The target is the pyocin activator protein PrtN from Gammaproteobacteria.

Target sequence: MSAESSNAIDSEIPLGRLASIRARYGELLDLEQLADFYRYPSVHAVRKAHQRGTLPVKLHRFPRKTGFYAKAEDVAKSVDDMIDV

Starting nanobody, numbered sequentially along the chain: DVQLVESGGGVVQPGGSLRLSCVASGYSLSGAVMGWYRQAPGKEREKVAHIDPFNETSYADSAKGRFTISRDESKNTVYLQMNSLRPEDTAAYYCRAFEFSRGSEYWGQGTLVTVSS

Co-folded model of the target and the binder:
């Protein structure tokens, strides 16, 4: 079911990877959004990847925000880095 | 058992076209970053084109405007349409799948593309 997609853009102008991530999630991704992007099965799996040092992005805590976040620019870079083997 | 099998390579004249296919078995492409790499004799392997699970694509400078990567999840297949081929495109072309959540990486055995008059 995809009837309520909110990321529709002018069909003639493709998004770039960072712009697509920002449009979908914003500037910061929480653990649930990281699970969605990287296709982890759960937030728990994201935490385990972080503990093992296998999560491809650094997590941050920000003042006045609860929990951990990754920067959209780092998420985009993680994909680009894996492509540049 | 996971396998990526490339096909569609061959011999073509400069200016010609080929469409490469990469069929995955034992592995779903839905969560993977898929890509094509190539290696000419005596040269380092280089990236060609990539597509992520959200269909965002990227291309090496040498491929932009001539090559198009696409995927068909219903057939568990990734394609590389190669147009306006040049002798310098002669190489073995390899399909690669990488999935972050599993840390898995798979390579196909390659398909040969020869562009010559």
């Amino acid at each position: 079911m995809s009837a309520e997609s909110s990321n529709a853009i002018d069909s003639e102008i493709p998004l770039g990877r960072l712009a697509s991530i920002r449009a979908r999630y914003g500037e910061l991704l929480d653990l649930e959004q990281l699970a969605d992007f990287y296709r982890y099965p759960s937030v728990h799996a994201v935490r385990k990847a972080h503990q093992r040092g296998t999560l491809p992005v650094k997590l941050h805590r920000f003042p006045r925000k609860t929990g951990f976040y990754a920067k959209a620019e780092d998420v985009a870079k993680s994909v680009d880095d894996m492509i540049d083997v | 058992d996971v396998q990526l099998v490339e096909s569609g390579g061959g011999v073509v004249q400069p200016g010609g076209s080929l469409r490469l296919s990469c069929v995955a078995s034992g592995y779903s492409l839905s969560g993977a970053v898929m890509g094509w790499y190539r290696q000419a004799p005596g040269k380092e392997r280089e990236k060609v084109a990539h597509i992520d699970p959200f269909n965002e694509t990227s291309y090496a400078d040498s491929a932009k405007g001539r090559f198009t990567i696409s995927r068909d999840e219903s057939k568990n297949t990734v394609y590389l349409q190669m147009n306006s081929l040049r002798p310098e495109d002669t190489a073995a072309y390899y399909c690669r799948a990488f999935e972050f959540s599993r840390g898995s990486e798979y390579w196909g055995q390659g398909t040969l593309v020869t562009v010559s008059s």

Every structure and every effect on binding described here was predicted by computation, not measured.

## Candidate 1: R96L

The edit R96L, in CDR3, weakened predicted binding relative to the starting design, the first reference. The arginine had hydrogen-bonded to the backbone of target M82 and rested against target V85. Leucine cannot form that bond and kept no stable contact. New contacts from binder S28, P53 and F54 apparently did not compensate, and R96 was retained.

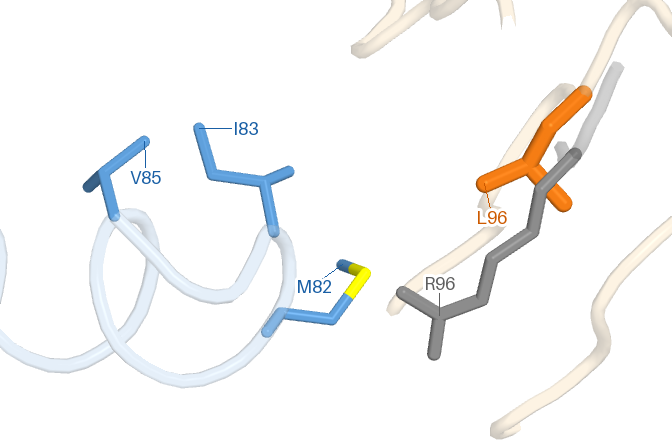
R96L near target M82, I83 and V85, with the old side chain in gray, the new one in orange and target residues in blue. Only one of the repeated predictions is pictured each time, with dashes for its possible hydrogen bonds; the description keeps to bonds found in a majority of the models.

## Candidate 2: E56F

With E56F, in CDR2, predicted binding was weaker. The glutamate had lain against target S20 and hydrogen-bonded to it. Phenylalanine lay against target G16 and R17 instead, while binder K47 gained contact with target I83. The ring may have been too bulky for this spot at the start of a target helix. The reference stayed the same.

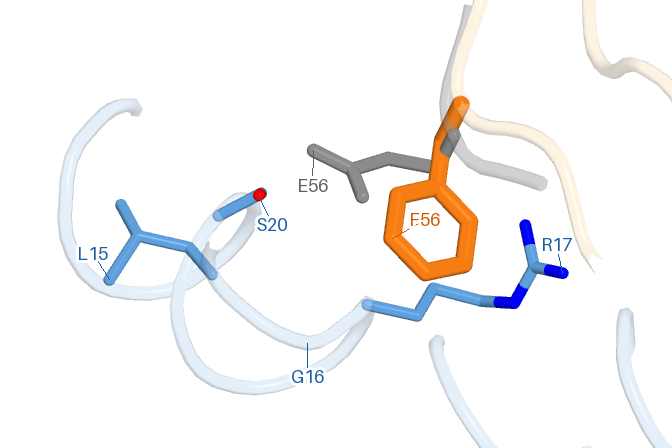
E56F beside target L15, G16, R17 and S20.

## Candidate 3: F100L

F100L, in CDR3, made predicted binding much weaker. The phenylalanine had nestled among target Y38, P56, S78, V79 and M82, a largely hydrophobic pocket. With leucine, the complex could not be modelled reliably, so its contacts are unknown. A smaller side chain without a flat ring probably could not fill the pocket. F100 was kept.

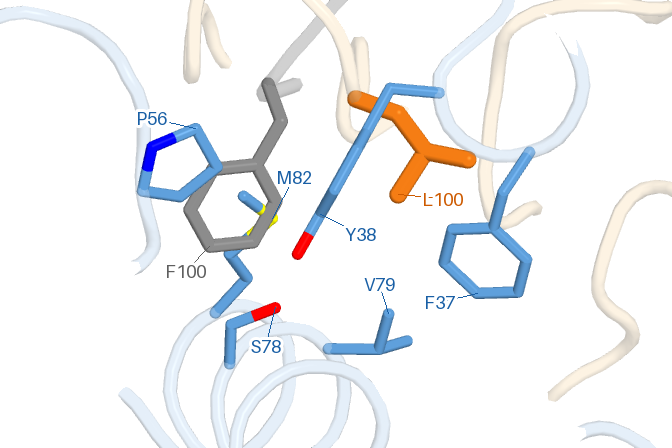
F100L among target F37, Y38, P56, S78, V79 and M82.

## Candidate 4: E56V

Predicted binding became stronger with E56V. The glutamate's hydrogen bond to target S20 was gone, and valine sat against target R17. Although arginine ends in a charge, its hydrocarbon stem offers a surface for a compact nonpolar group. That fit seems to have been worth more than the polar contact. This candidate became the reference.

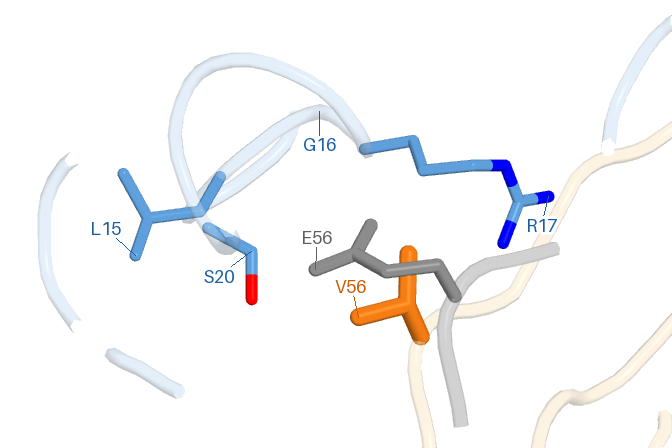
E56V next to target L15, G16, R17 and S20.

## Candidate 5: V33I/S101G

The pair V33I/S101G gave weaker predicted binding. In CDR1, valine had touched target I83, whereas isoleucine reached target V79 and M82. In CDR3, serine had hydrogen-bonded to the backbone of target R39 and leaned on target Y40, whereas glycine made a backbone-to-backbone bond with target Y38. Binder F100 also lost contact with target S78. Either edit could have been responsible, and neither was kept.

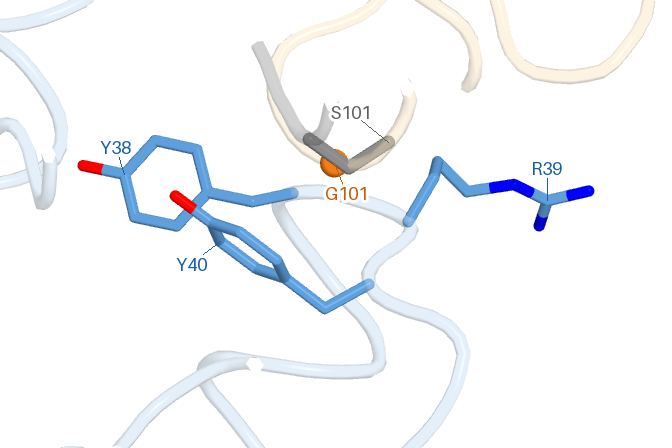
S101G with target Y38, R39 and Y40.

## Candidate 6: V56I

V56I left predicted binding far weaker than the reference. Isoleucine preserved valine's contact with target R17 and added target S20. Binder K47 gained contact with target I83, while binder S101 lost its bond to the target R39 backbone. These shifts do not readily explain so large a drop, though together with E56F they suggest little room for a nonpolar group larger than valine. V56 remained.

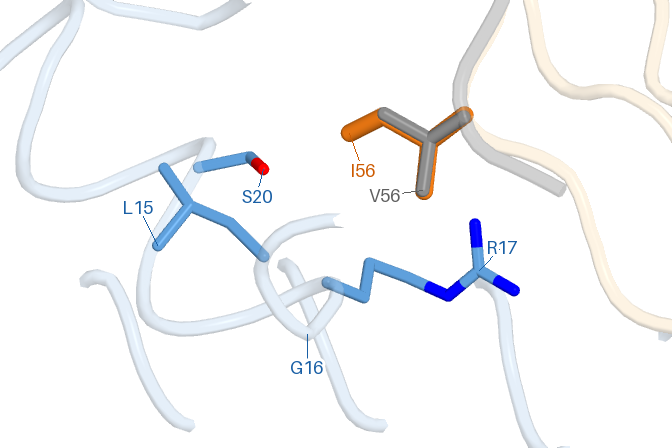
V56I beside target L15, G16, R17 and S20.

## Candidate 7: S28P

After S28P, in CDR1, predicted binding was essentially unchanged. Neither serine nor proline held a lasting contact with the target. Proline restricts the backbone, but this part of the loop appeared to tolerate that without benefiting. The edit was not carried forward.

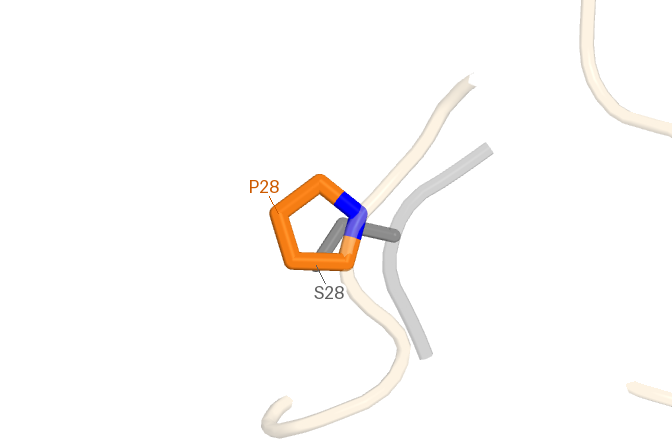
S28P, with no target residue near enough to be drawn.

## Candidate 8: R96F

R96F sharply weakened predicted binding. The arginine in the reference had donated a hydrogen bond to the backbone of target M82, and the phenylalanine variant yielded no dependable model of the complex. Like leucine, phenylalanine has no side-chain donor, which suggests that this position needed polar reach more than hydrophobic bulk. R96 stayed.

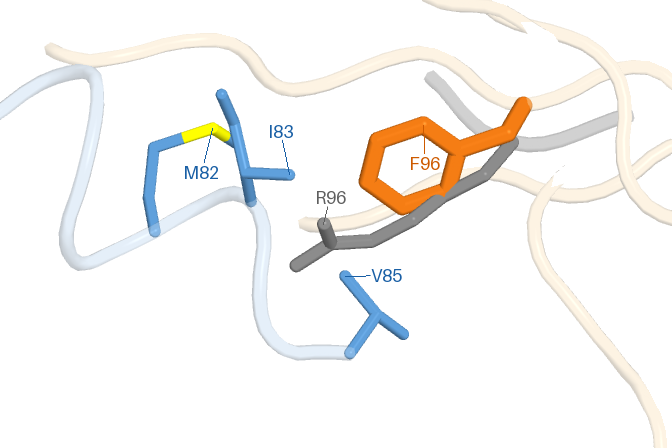
R96F near target M82, I83 and V85.

## Candidate 9: S30A/F98V

Predicted binding was much weaker with S30A/F98V. In CDR1, serine had only grazed target R39, and alanine bonded to it through the backbone. In CDR3, valine still touched target M82, as phenylalanine had. However, binder F100 lost target P56 and S78, and binder S101 lost its bond to the target R39 backbone. The ring at binder position 98 may have braced CDR3, although the pair could not isolate that effect. Both edits were dropped.

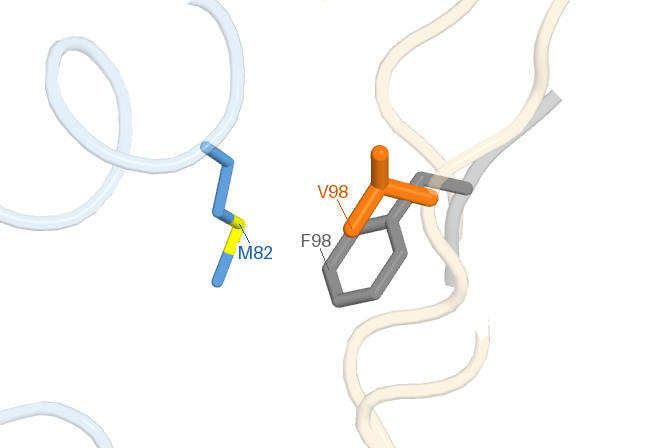
F98V beside target M82.

## Candidate 10: F98T

On its own, F98T produced far weaker predicted binding. Phenylalanine had lain against target M82, and with threonine no trustworthy binding arrangement emerged. Aromatic rings pair well with methionine's polarizable side chain, while threonine, like valine, is short and branched and covers much less surface. Both candidates thus pointed to a need for a large nonpolar group, and F98 was retained.

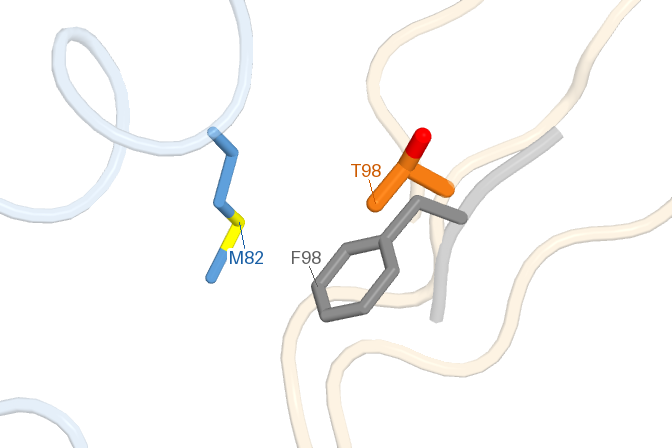
F98T beside target M82.

## Candidate 11: F54I

The CDR2 edit F54I strengthened predicted binding. Phenylalanine had contacted target R24 and F37. Isoleucine kept both and also reached target S20 and I21, suggesting that a branched aliphatic chain fitted this helix face better than a flat ring. Binder V33 gained contact with target V79. Binder S101 lost its bond to the target R39 backbone, so that bond appeared dispensable. The reference now carried F54I/E56V.

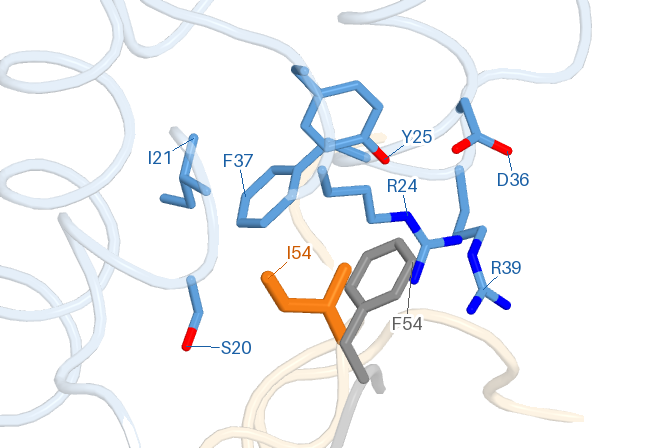
F54I among target S20, I21, R24, F37 and their neighbors.

## Candidate 12: S30N

S30N made no appreciable difference to predicted binding. Where serine had brushed target R39, asparagine formed a hydrogen bond to it. The bond came from the binder's backbone, as it had with alanine, so the new side chain probably added little. The reference kept S30.

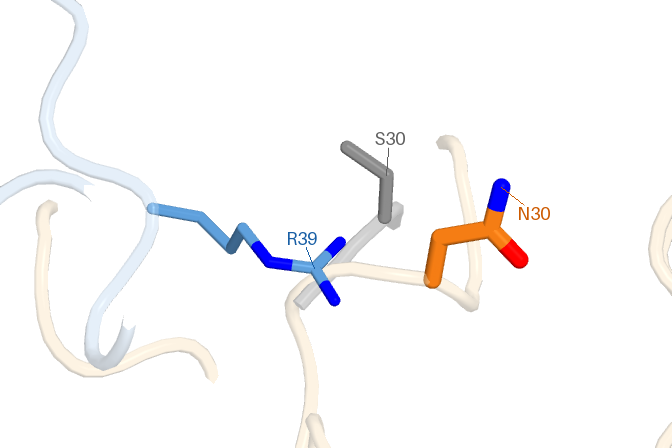
S30N near target R39.

## Candidate 13: G31N/P53M

With G31N/P53M, predicted binding was stronger. In CDR1, glycine had scarcely met target R39, and asparagine settled against it. In CDR2, methionine kept proline's backbone hydrogen bond to target R39 and added side-chain contact with target F37, Y38 and R39. Its long, flexible chain plausibly suited this aromatic patch. Binder V33 lost target V79, and binder R96 lost target V85. The gain could not be assigned to either edit alone, and both entered the reference.

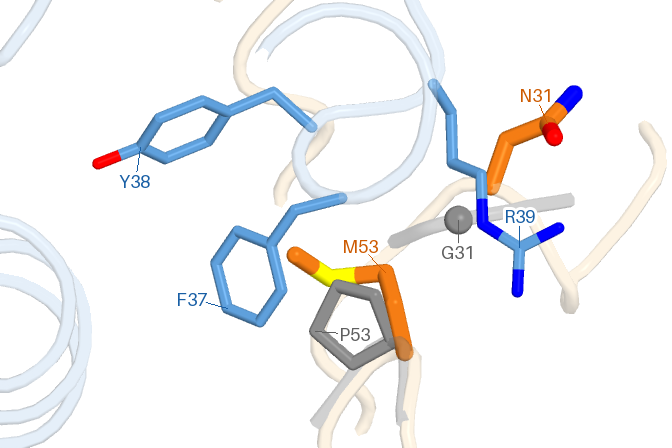
G31N/P53M with target F37, Y38 and R39.

## Candidate 14: F100Y

Predicted binding held about level with F100Y. Tyrosine kept the ring's contacts with target Y38, P56, V79 and M82, and a hydrogen bond to the target S78 backbone replaced simple contact with that residue. The bond may only have repaid the cost of taking a hydroxyl out of water. Set beside F100L, this suggested that the aromatic ring was what mattered. The reference kept F100.

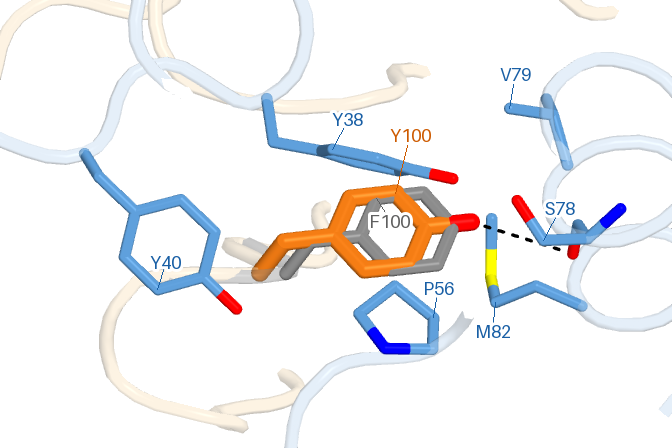
F100Y among target Y38, Y40, P56, S78, V79 and M82.

## Candidate 15: S28P/S30G

S28P/S30G left predicted binding much as it was. Binder position 28 again had no persistent contact, and glycine at position 30 only skimmed target R39, as serine had. Binder N31 gained a hydrogen bond to target R39 with no evident benefit. Both edited positions seemed peripheral, and neither edit was adopted.

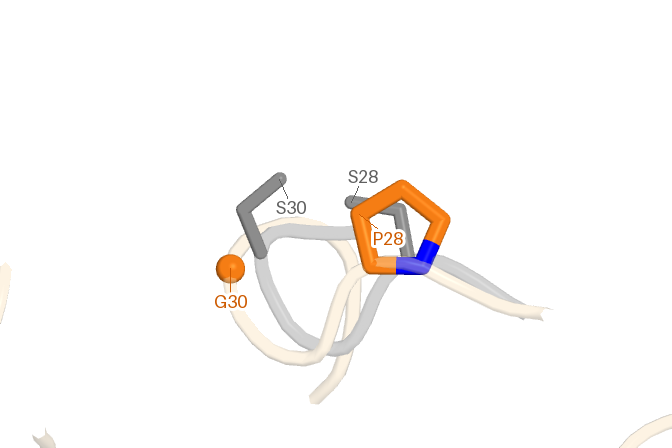
S28P/S30G, with no target residue close enough to appear.

## Candidate 16: D52N/V56P

The CDR2 pair D52N/V56P weakened predicted binding greatly. Aspartate had formed a salt bridge with target R17, but neutral asparagine made only glancing contact with target R17 and V79. Proline left valine's place against target R17 for target P14. Binder M53 lost target Y38 and binder I54 lost target S20 and I21, although binder Y37 gained target V85. The missing charge, a loop distorted by proline, or both could have loosened CDR2. The reference was unchanged.

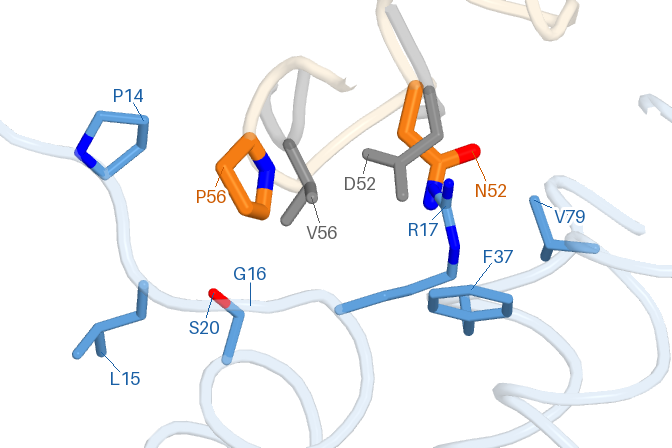
D52N/V56P near target P14, R17, S20, F37 and V79.

## Candidate 17: S58G

For S58G, in CDR2, predicted binding was about the same. Serine had been in marginal contact with target R17 and I83, and glycine held no regular contact. Binder H50 gained a hydrogen bond to target R17, and binder V33 touched target V79 again. Either the serine contributed little or these shifts offset its loss. S58 stayed.

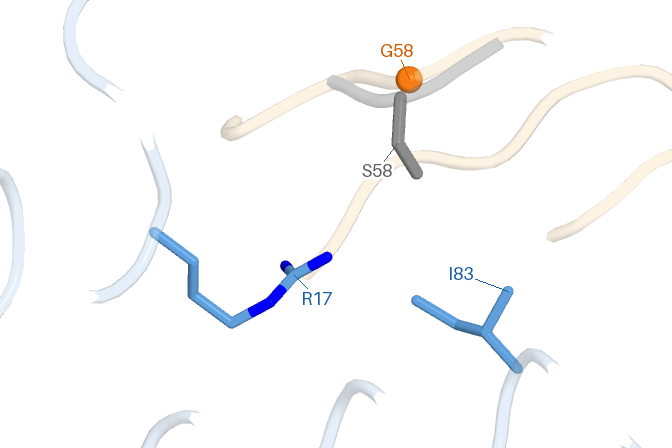
S58G near target R17 and I83.

## Candidate 18: S30T

S30T had no clear effect on predicted binding. Threonine turned serine's faint contact with target R39 into a backbone hydrogen bond, as asparagine had, again without a gain. Side-chain identity appeared to matter little here, and the edit was not kept.

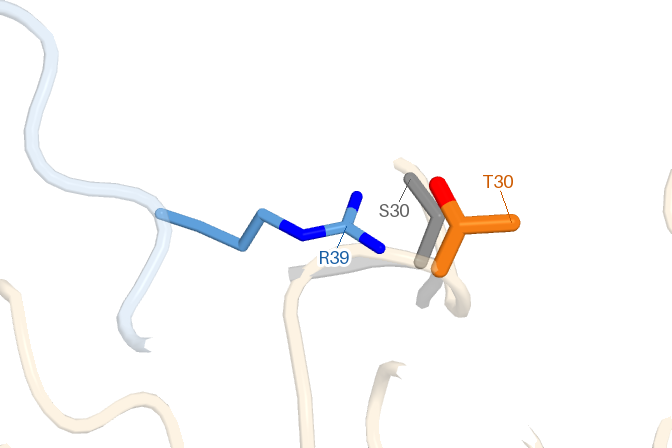
S30T near target R39.

## The final design

The best design was candidate 13, carrying G31N/P53M/F54I/E56V. Its predicted binding was much stronger than that of the starting design, and its interface was modelled with confidence.

Final sequence: DVQLVESGGGVVQPGGSLRLSCVASGYSLSNAVMGWYRQAPGKEREKVAHIDMINVTSYADSAKGRFTISRDESKNTVYLQMNSLRPEDTAAYYCRAFEFSRGSEYWGQGTLVTVSS

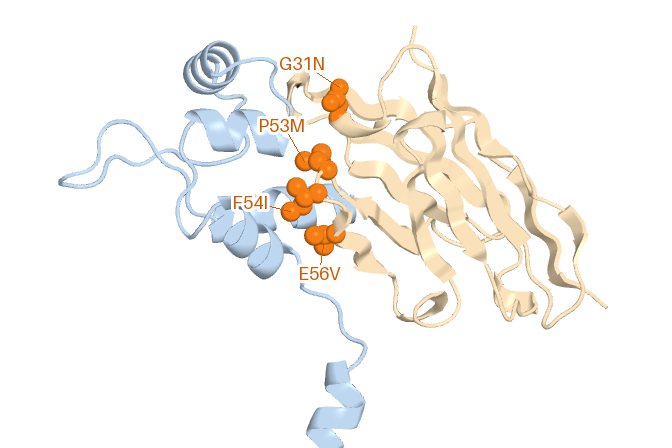
The final complex, with the target in pale blue, the binder in pale orange and side chains that differ from the start as orange spheres.

The predictions favored a CDR3 anchored around target M82. That meant an aromatic ring at binder position 100, phenylalanine or tyrosine, in the pocket lined by target Y38, P56, S78, V79 and M82. It also meant keeping F98 against the methionine and R96 bonded to its backbone.

In CDR2, they favored well-fitted aliphatic side chains: V56 on target R17, and I54 against target S20, I21, R24 and F37. M53 on target F37, Y38 and R39 was favored together with CDR1's N31. The salt bridge from binder D52 to target R17 looked worth preserving, though it was never tested alone.

Near the target's C-terminus, binder V33 and H50 covered target I83, framework Y37 bonded to its backbone, and framework K47 paired with target D84. None of these was edited in isolation. Binder positions 28, 30 and 58 tolerated change but offered no predicted gain.

The predictions argued against small side chains at binder positions 98 and 100, hydrophobic replacements for R96, and nonpolar groups larger than valine at position 56, as well as the pairs V33I/S101G and D52N/V56P. They rewarded close fit more consistently than an extra hydrogen bond.